# Side-chain swaps in a minibinder against a Clostridium DUF2634 domain-containing protein

Target, the DUF2634 domain-containing protein: MSILPTDILNVATLTDSSEELPIFKEYAWDFDNDEFIIQDGELVIVEKNEALKVWIYKALKTPKFRYVAYDYYYGNEFESLVGKEYDSELVSIELKALIEKCLLVNKYIQSVDSVDLEFNDGKVTGTIYLTTIYDSMEQEVDVDV

Starting minibinder: MKQEEIFEKLLEDARAGNYGPSDALLEFLKDWDEEEIKNFVVEFAKEVYEKDKDLAFTFLPLNTLAFNLGIDDTLELQLEVYKWIKSKQ

Co-folded model of the target and the binder:
Amino acid sequence: MSILPTDILNVATLTDSSEELPIFKEYAWDFDNDEFIIQDGELVIVEKNEALKVWIYKALKTPKFRYVAYDYYYGNEFESLVGKEYDSELVSIELKALIEKCLLVNKYIQSVDSVDLEFNDGKVTGTIYLTTIYDSMEQEVDVDV
Amino acid sequence: MKQEEIFEKLLEDARAGNYGPSDALLEFLKDWDEEEIKNFVVEFAKEVYEKDKDLAFTFLPLNTLAFNLGIDDTLELQLEVYKWIKSKQ
Repeated sequence: MSILPTDILNVATLTDSSEELPIFKEYAWDFDNDEFIIQDGELVIVEKNEALKVWIYKALKTPKFRYVAYDYYYGNEFESLVGKEYDSELVSIELKALIEKCLLVNKYIQSVDSVDLEFNDGKVTGTIYLTTIYDSMEQEVDVDV
Repeated sequence: MKQEEIFEKLLEDARAGNYGPSDALLEFLKDWDEEEIKNFVVEFAKEVYEKDKDLAFTFLPLNTLAFNLGIDDTLELQLEVYKWIKSKQ
């Protein structure tokens, strides 16, 4: 939807932030070493879904995500030992809700379509499937809890 | 409310995965211009780094908070914080 004089009305842009978003940009990130990528002494810019992968990676490293994932895993484990059910499908539903809370604050991300995550040896690993304003994307998850 | 108290509350919110600004923060900042808000976000990111020393966590609140406060391009802010971090090493 086009809005009247978006280029001229900065106040209108602030009040109608859904009209046209600038290209999402981030600095490229080395996921293995957890630091910026530097080429020729400078940080490297990535755009669109490549940039969103960097942002999402950082978002999922928050202490809250790690704490909730830990609590669901170990809380359910204790309850299973006392005869309560432990169900990987239920864990995936709860993790999807947490991921939605963490990620959907970003207006470039339209939906978390599904999650395929599991808990292994103190890690949450797998893939989340997203739709952004640019295209569908997949985000690998590998977070220590 | 003092800036330090606001930073503590923002840090607690960020650790809880709550990256949207609270009503109290928006009221505190409501008369600030864009440059003042940019400086606030940079100083908050520096505070996060001082307490956590985690680069990824340092830059996520900066990016998300800035965006939710109407700052569309955070690259300059991230570079400023990154250079500051390197200057302390």

All structures and binding changes were predicted computationally, and none was confirmed by measurement.

## Helices 4 and 5 of the binder

Trial 1 put phenylalanine in place of Leu55 and histidine in place of Leu75 in the binder, and the mutant was predicted to bind far less avidly than the starting design, the initial reference. Leu55 had rested against target Trp29 and Glu35, and Leu75 against target Lys25, Glu26, Tyr27 and Ile45, with a backbone hydrogen bond to Tyr27. The mutant could not be placed reliably, so its contacts offered no explanation.

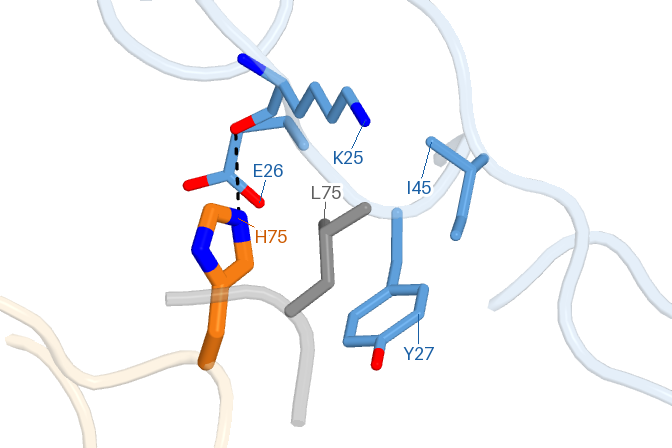
Histidine (orange) in place of Leu75 (gray), with target Lys25, Glu26, Tyr27 and Ile45 (blue). Here and below, any dashes link polar atoms that lie close in one sampled model; the discussion ignores those that don't recur across predictions.

With tyrosine in place of both Phe57 and Asn63, the trial 2 binder underperformed the reference in the predictions. Tyr57 kept target Thr62 but exchanged Pro63 for Arg66 and Tyr67. Tyr63 retained target Glu26 and Trp55 and added a hydrogen bond to Lys58. However, the binder shifted and its Arg15 lost a backbone hydrogen bond to target Lys64, suggesting that the added bulk fitted poorly.

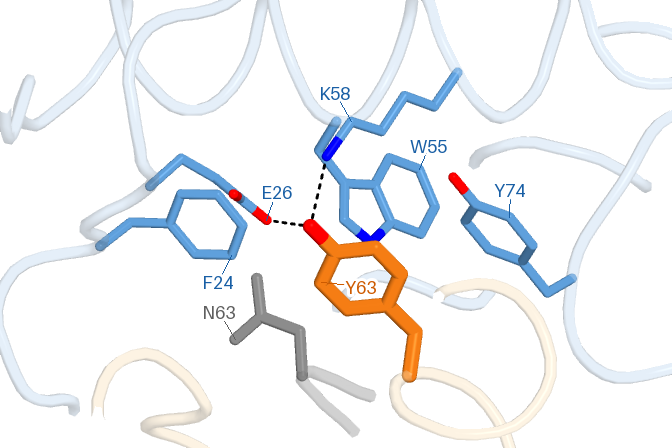
Tyrosine in place of Asn63, with target Glu26, Trp55 and Lys58.

For trial 3, isoleucine in place of Ala56 and histidine in place of Leu60, the computed verdict was far better. Ala56 had touched only target Lys61, whereas isoleucine also reached Trp29, Asp34 and Lys58. His60 kept leucine's contacts with target Trp55, Lys58 and Ala59 and added Thr62. Fuller packing may have outweighed the loss of binder Arg15's backbone hydrogen bond. Both swaps entered the reference.

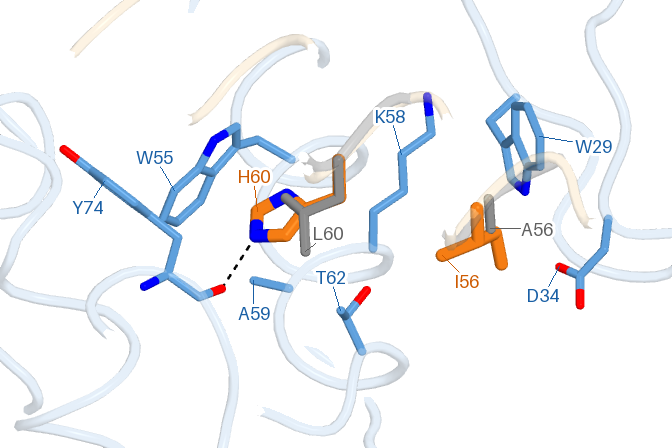
Histidine in place of Leu60 and isoleucine in place of Ala56, with target Trp29, Trp55, Lys58 and Thr62.

The trial 4 mutant, with methionine in place of Phe59 and histidine in place of Tyr82, looked like a step backward in the models. The binder moved, but both positions still met target Phe36, and His82 also met target Leu43. A flexible chain and a smaller, more polar ring may have covered this hydrophobic patch less well.

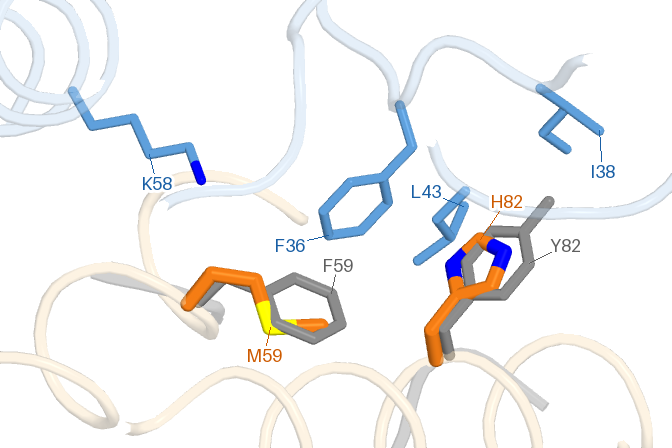
Histidine in place of Tyr82 and methionine in place of Phe59, with target Phe36 and Leu43.

## Helix 4, the following loop and the outlying helices

When trial 5 introduced glutamate in place of Leu55, valine in place of Asn63 and tyrosine in place of Asp72, predicted binding improved. Glu55 only grazed the target where leucine had packed. Val63 traded a hydrogen bond to target Glu26 for nonpolar contact with target Trp55, to which binder Thr64 gained a hydrogen bond. Asp72 had lacked a steady partner, whereas tyrosine lay against target Leu21 and Pro22. New hydrophobic contact plausibly helped, though no swap was isolated. All three were carried forward.

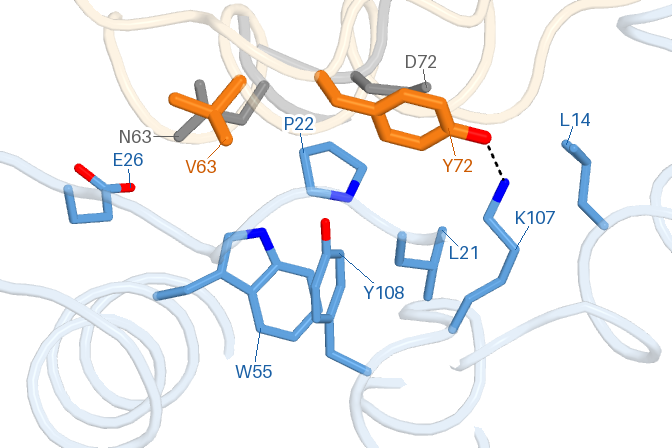
Tyrosine in place of Asp72 and valine in place of Asn63, with target Leu21, Pro22, Glu26 and Trp55.

In trial 6, aspartate in place of Ala16 and leucine in place of Asn68 left the design a far weaker predicted binder than the reference. The original residues had merely brushed target Lys64 and Val105, respectively, and no reliable complex emerged for the mutant. Such light contacts did not explain so large a loss.

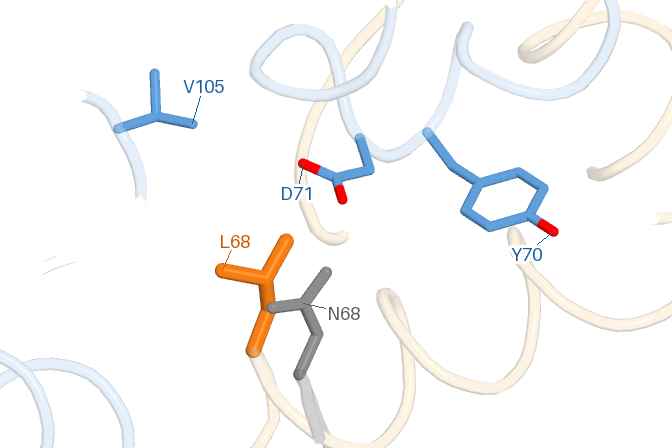
Leucine in place of Asn68, with target Tyr70, Asp71 and Val105.

The trial 7 mutant, carrying isoleucine in place of Leu26 and leucine in place of Phe59, was expected to bind much less avidly than the reference. Leu26 had leaned on target Ile8, while isoleucine only skimmed target Leu4. Leu59 still met target Phe36, but the binder shifted and its Ile56 lost target Lys61. As in trial 4, removing a ring from beside target Phe36 may have contributed.

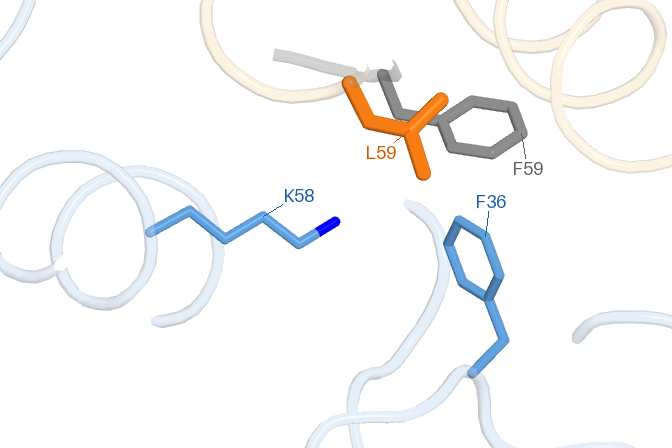
Leucine in place of Phe59, with target Phe36 and Lys58.

With glutamate in place of Asp52 and leucine in place of Phe67, the trial 8 binder was predicted to outperform the reference. Neither residue at position 52 engaged the target steadily. Phe67 had lain against target Asn106, Lys107 and Tyr108, whereas leucine met target Phe24, perhaps a better partner for a nonpolar side chain. Binder Leu79 also gained contact with target Tyr27. Both swaps joined the reference.

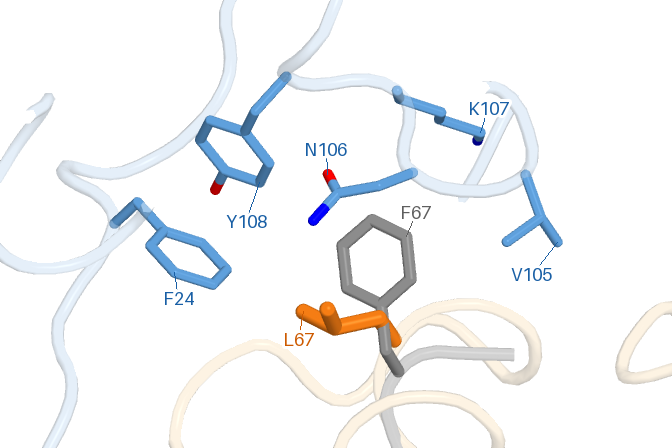
Leucine in place of Phe67, with target Phe24, Asn106, Lys107 and Tyr108.

## Helix 5 and the target strand around Tyr27

Trial 9 put tyrosine in place of Leu75 and histidine in place of Tyr82, and the prediction, in short, was far worse. Tyr75 kept the backbone hydrogen bond to target Tyr27 but lost contact with target Glu26, while His82 retained target Phe36 and Leu43. The binder moved, possibly because a ring fitted the strand less well than leucine, though the small contact changes hardly accounted for the drop.

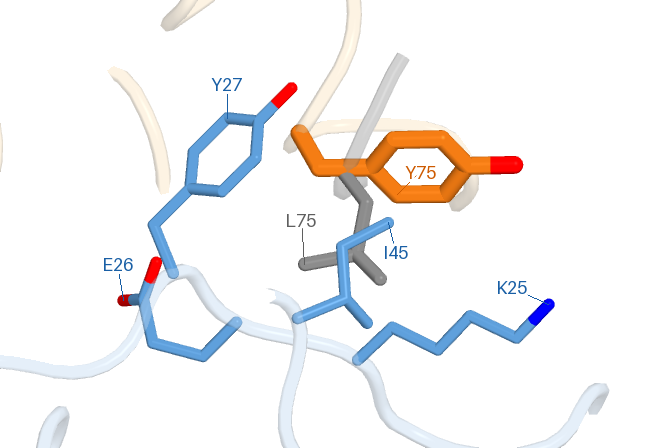
Tyrosine in place of Leu75, with target Lys25, Glu26, Tyr27 and Ile45.

In trial 10, tyrosine in place of Gln78 and alanine in place of Leu79 looked like a setback for predicted binding. Tyr78 preserved glutamine's hydrogen bond to target Glu26, added one to Lys58 and reached Phe36. Ala79, however, nearly let go of target Tyr27, and binder Leu75 lost its backbone hydrogen bond to that residue. The new contacts apparently did not compensate for a looser hold on the strand.

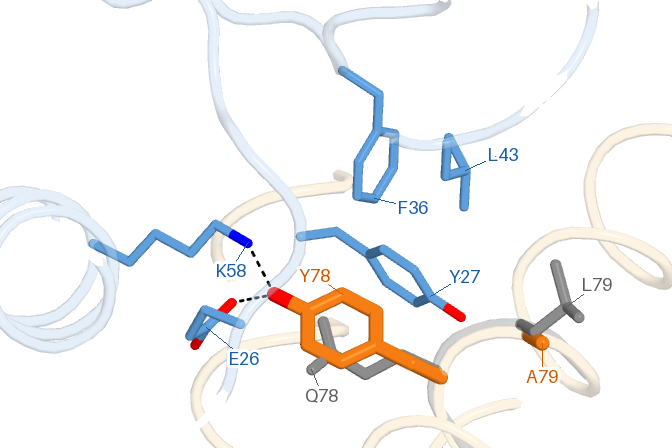
Tyrosine in place of Gln78 and alanine in place of Leu79, with target Glu26, Tyr27, Phe36 and Lys58.

## The target surface around Trp55 and Lys58

When trial 11 introduced tyrosine in place of Phe44 and alanine in place of Ile56, computed binding was essentially unchanged, and the reference was retained. Position 44 had no steady target contact either way. Ala56 kept target Trp29 but lost Lys58 and Lys61, perhaps offset by binder Arg15 regaining its backbone hydrogen bond to target Lys64. This hinted, without proof, that His60 had mattered more than Ile56 in trial 3.

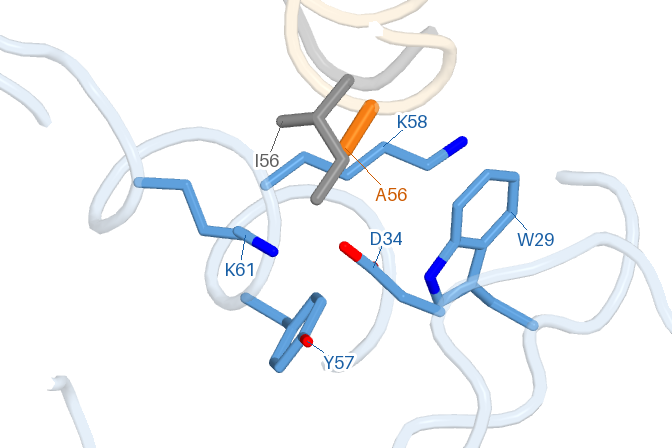
Alanine in place of Ile56, with target Trp29, Lys58 and Lys61.

Tryptophan in place of Val63 and glutamine in place of Leu79 made the trial 12 design a much weaker binder in the models. Trp63 kept target Trp55 and reached Phe24, but binder Leu67 lost its own contact with that phenylalanine. Gln79 only grazed target Tyr27 and Leu43. Crowding by the large indole, lost hydrophobic packing at position 79, or both could have been responsible.

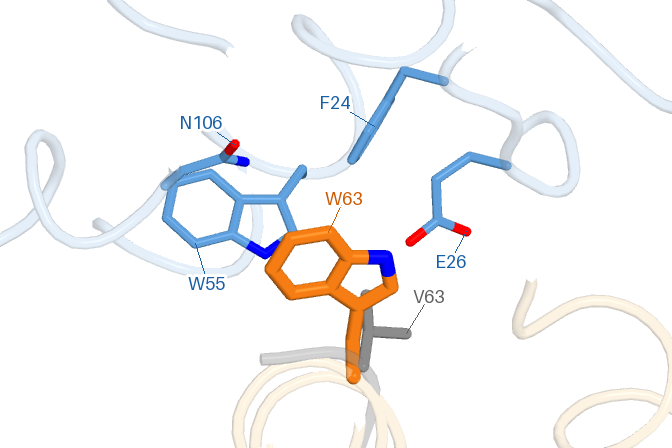
Tryptophan in place of Val63, with target Phe24 and Trp55.

The trial 13 mutant, with asparagine in place of Lys30 and glutamine in place of Ile56, was predicted to bind less avidly than the reference. Position 30 had no steady target partner before or after. Gln56 kept target Trp29, Lys58 and Lys61, but the binder shifted and its Leu79 left target Tyr27. Since alanine had been tolerated, polarity may have mattered more than size at position 56.

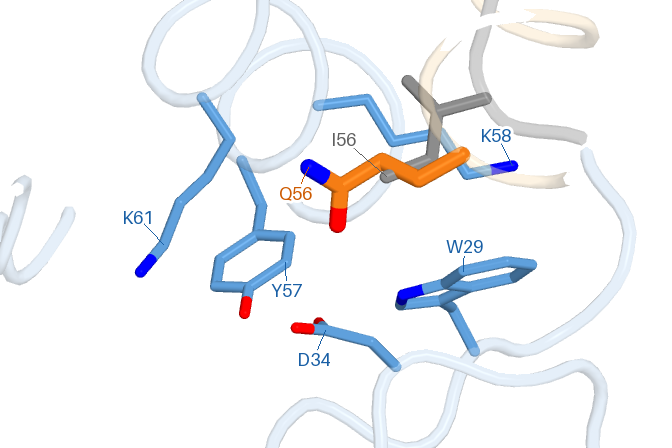
Glutamine in place of Ile56, with target Trp29, Lys58 and Lys61.

## Contacts around target Thr62 and Glu26

With tyrosine in place of Phe57 and glutamine in place of Asn68, the trial 14 binder roughly matched the reference in predicted binding and was not adopted. Tyr57 kept target Pro63 and traded packing against Thr62 for a hydrogen bond to Arg66. Gln68, like asparagine, scarcely reached target Val105. This tolerance made Tyr63 the likelier liability in trial 2, although the background differed.

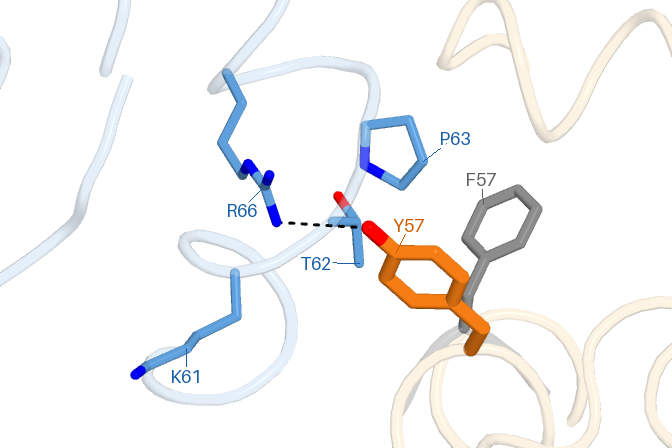
Tyrosine in place of Phe57, with target Thr62, Pro63 and Arg66.

Trial 15 combined glutamate in place of His60, leucine in place of Gln78 and valine in place of Tyr82, and the computed verdict was far worse. The mutant had no dependable placement on the target. The swaps put a charge where histidine had met target Trp55 and Ala59, removed the amide bonded to target Glu26, and shortened the side chain covering target Phe36 and Leu43. Any of these could have hurt.

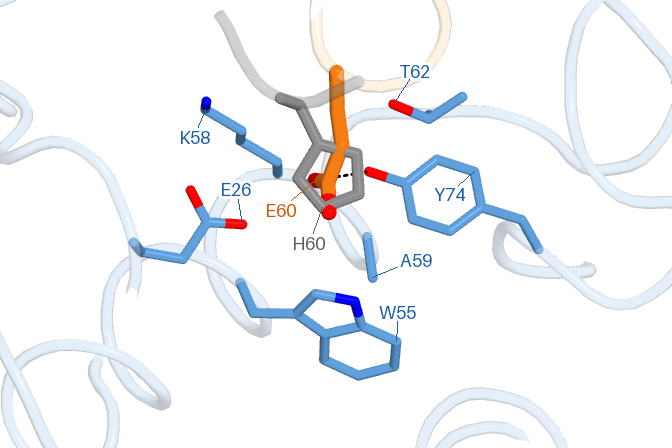
Glutamate in place of His60, with target Trp55, Lys58, Ala59 and Thr62.

In trial 16, serine in place of Leu26, aspartate in place of Phe57 and tyrosine in place of Gln78 looked like a large step backward for modelled binding. Position 26 had no steady target contact in either design. Asp57 gave up target Thr62 and Pro63, and binder Ile56 lost target Trp29, Lys58 and Lys61. Tyr78 kept the hydrogen bond to target Glu26 and again reached Phe36. Replacing a ring with a short, charged side chain may have loosened this end of helix 4.

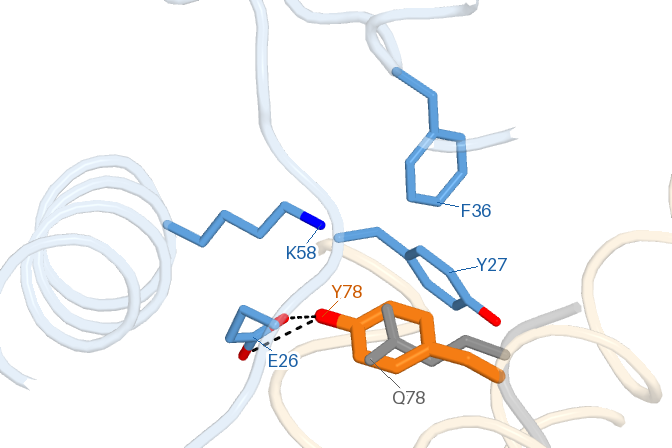
Tyrosine in place of Gln78, with target Glu26, Tyr27 and Phe36.

## The whole interface

The best design came from trial 8 and carried Glu52, Glu55, Ile56, His60, Val63, Leu67 and Tyr72. Its interface was modelled with confidence, and it was predicted to bind far better than the starting design.

Final sequence: MKQEEIFEKLLEDARAGNYGPSDALLEFLKDWDEEEIKNFVVEFAKEVYEKEKDEIFTFHPLVTLALNLGIYDTLELQLEVYKWIKSKQ

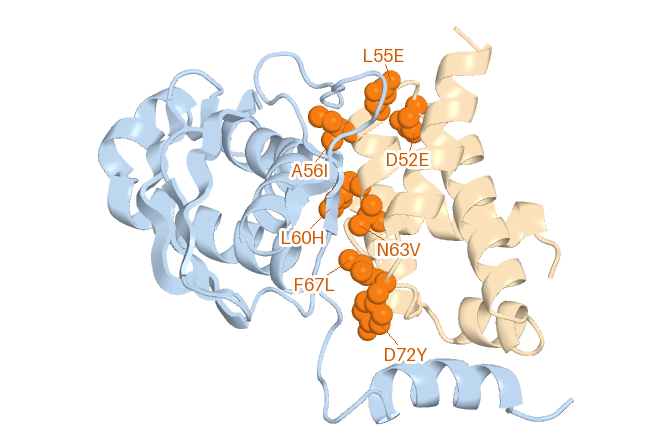
The final complex, with the target pale blue, the binder pale orange and the side chains changed from the start as orange spheres.

The predictions favored an interface carried by binder helices 4 and 5, although grouped swaps left each preference an inference. On helix 4, they favored a nonpolar residue at 56 against target Trp29, aromatic rings at 57 and 59 against target Pro63 and Phe36, and histidine at 60 against target Trp55, Lys58, Ala59 and Thr62. Valine at 63 suited target Trp55, leucine at 67 suited target Phe24, and tyrosine at loop position 72 covered target Leu21, Pro22 and Tyr108. On helix 5, they favored leucines at 75 and 79 along target Tyr27, glutamine at 78 bonded to target Glu26, and tyrosine at 82 over target Phe36 and Leu43.

The predictions disfavored designs with bulky rings at binder positions 63, 75 or 78, acidic residues at 57 or 60, glutamine at 56, or smaller or more polar side chains at 59, 79 and 82. Extra contacts from one side chain brought no predicted gain when the same design loosened its hold on target Tyr27.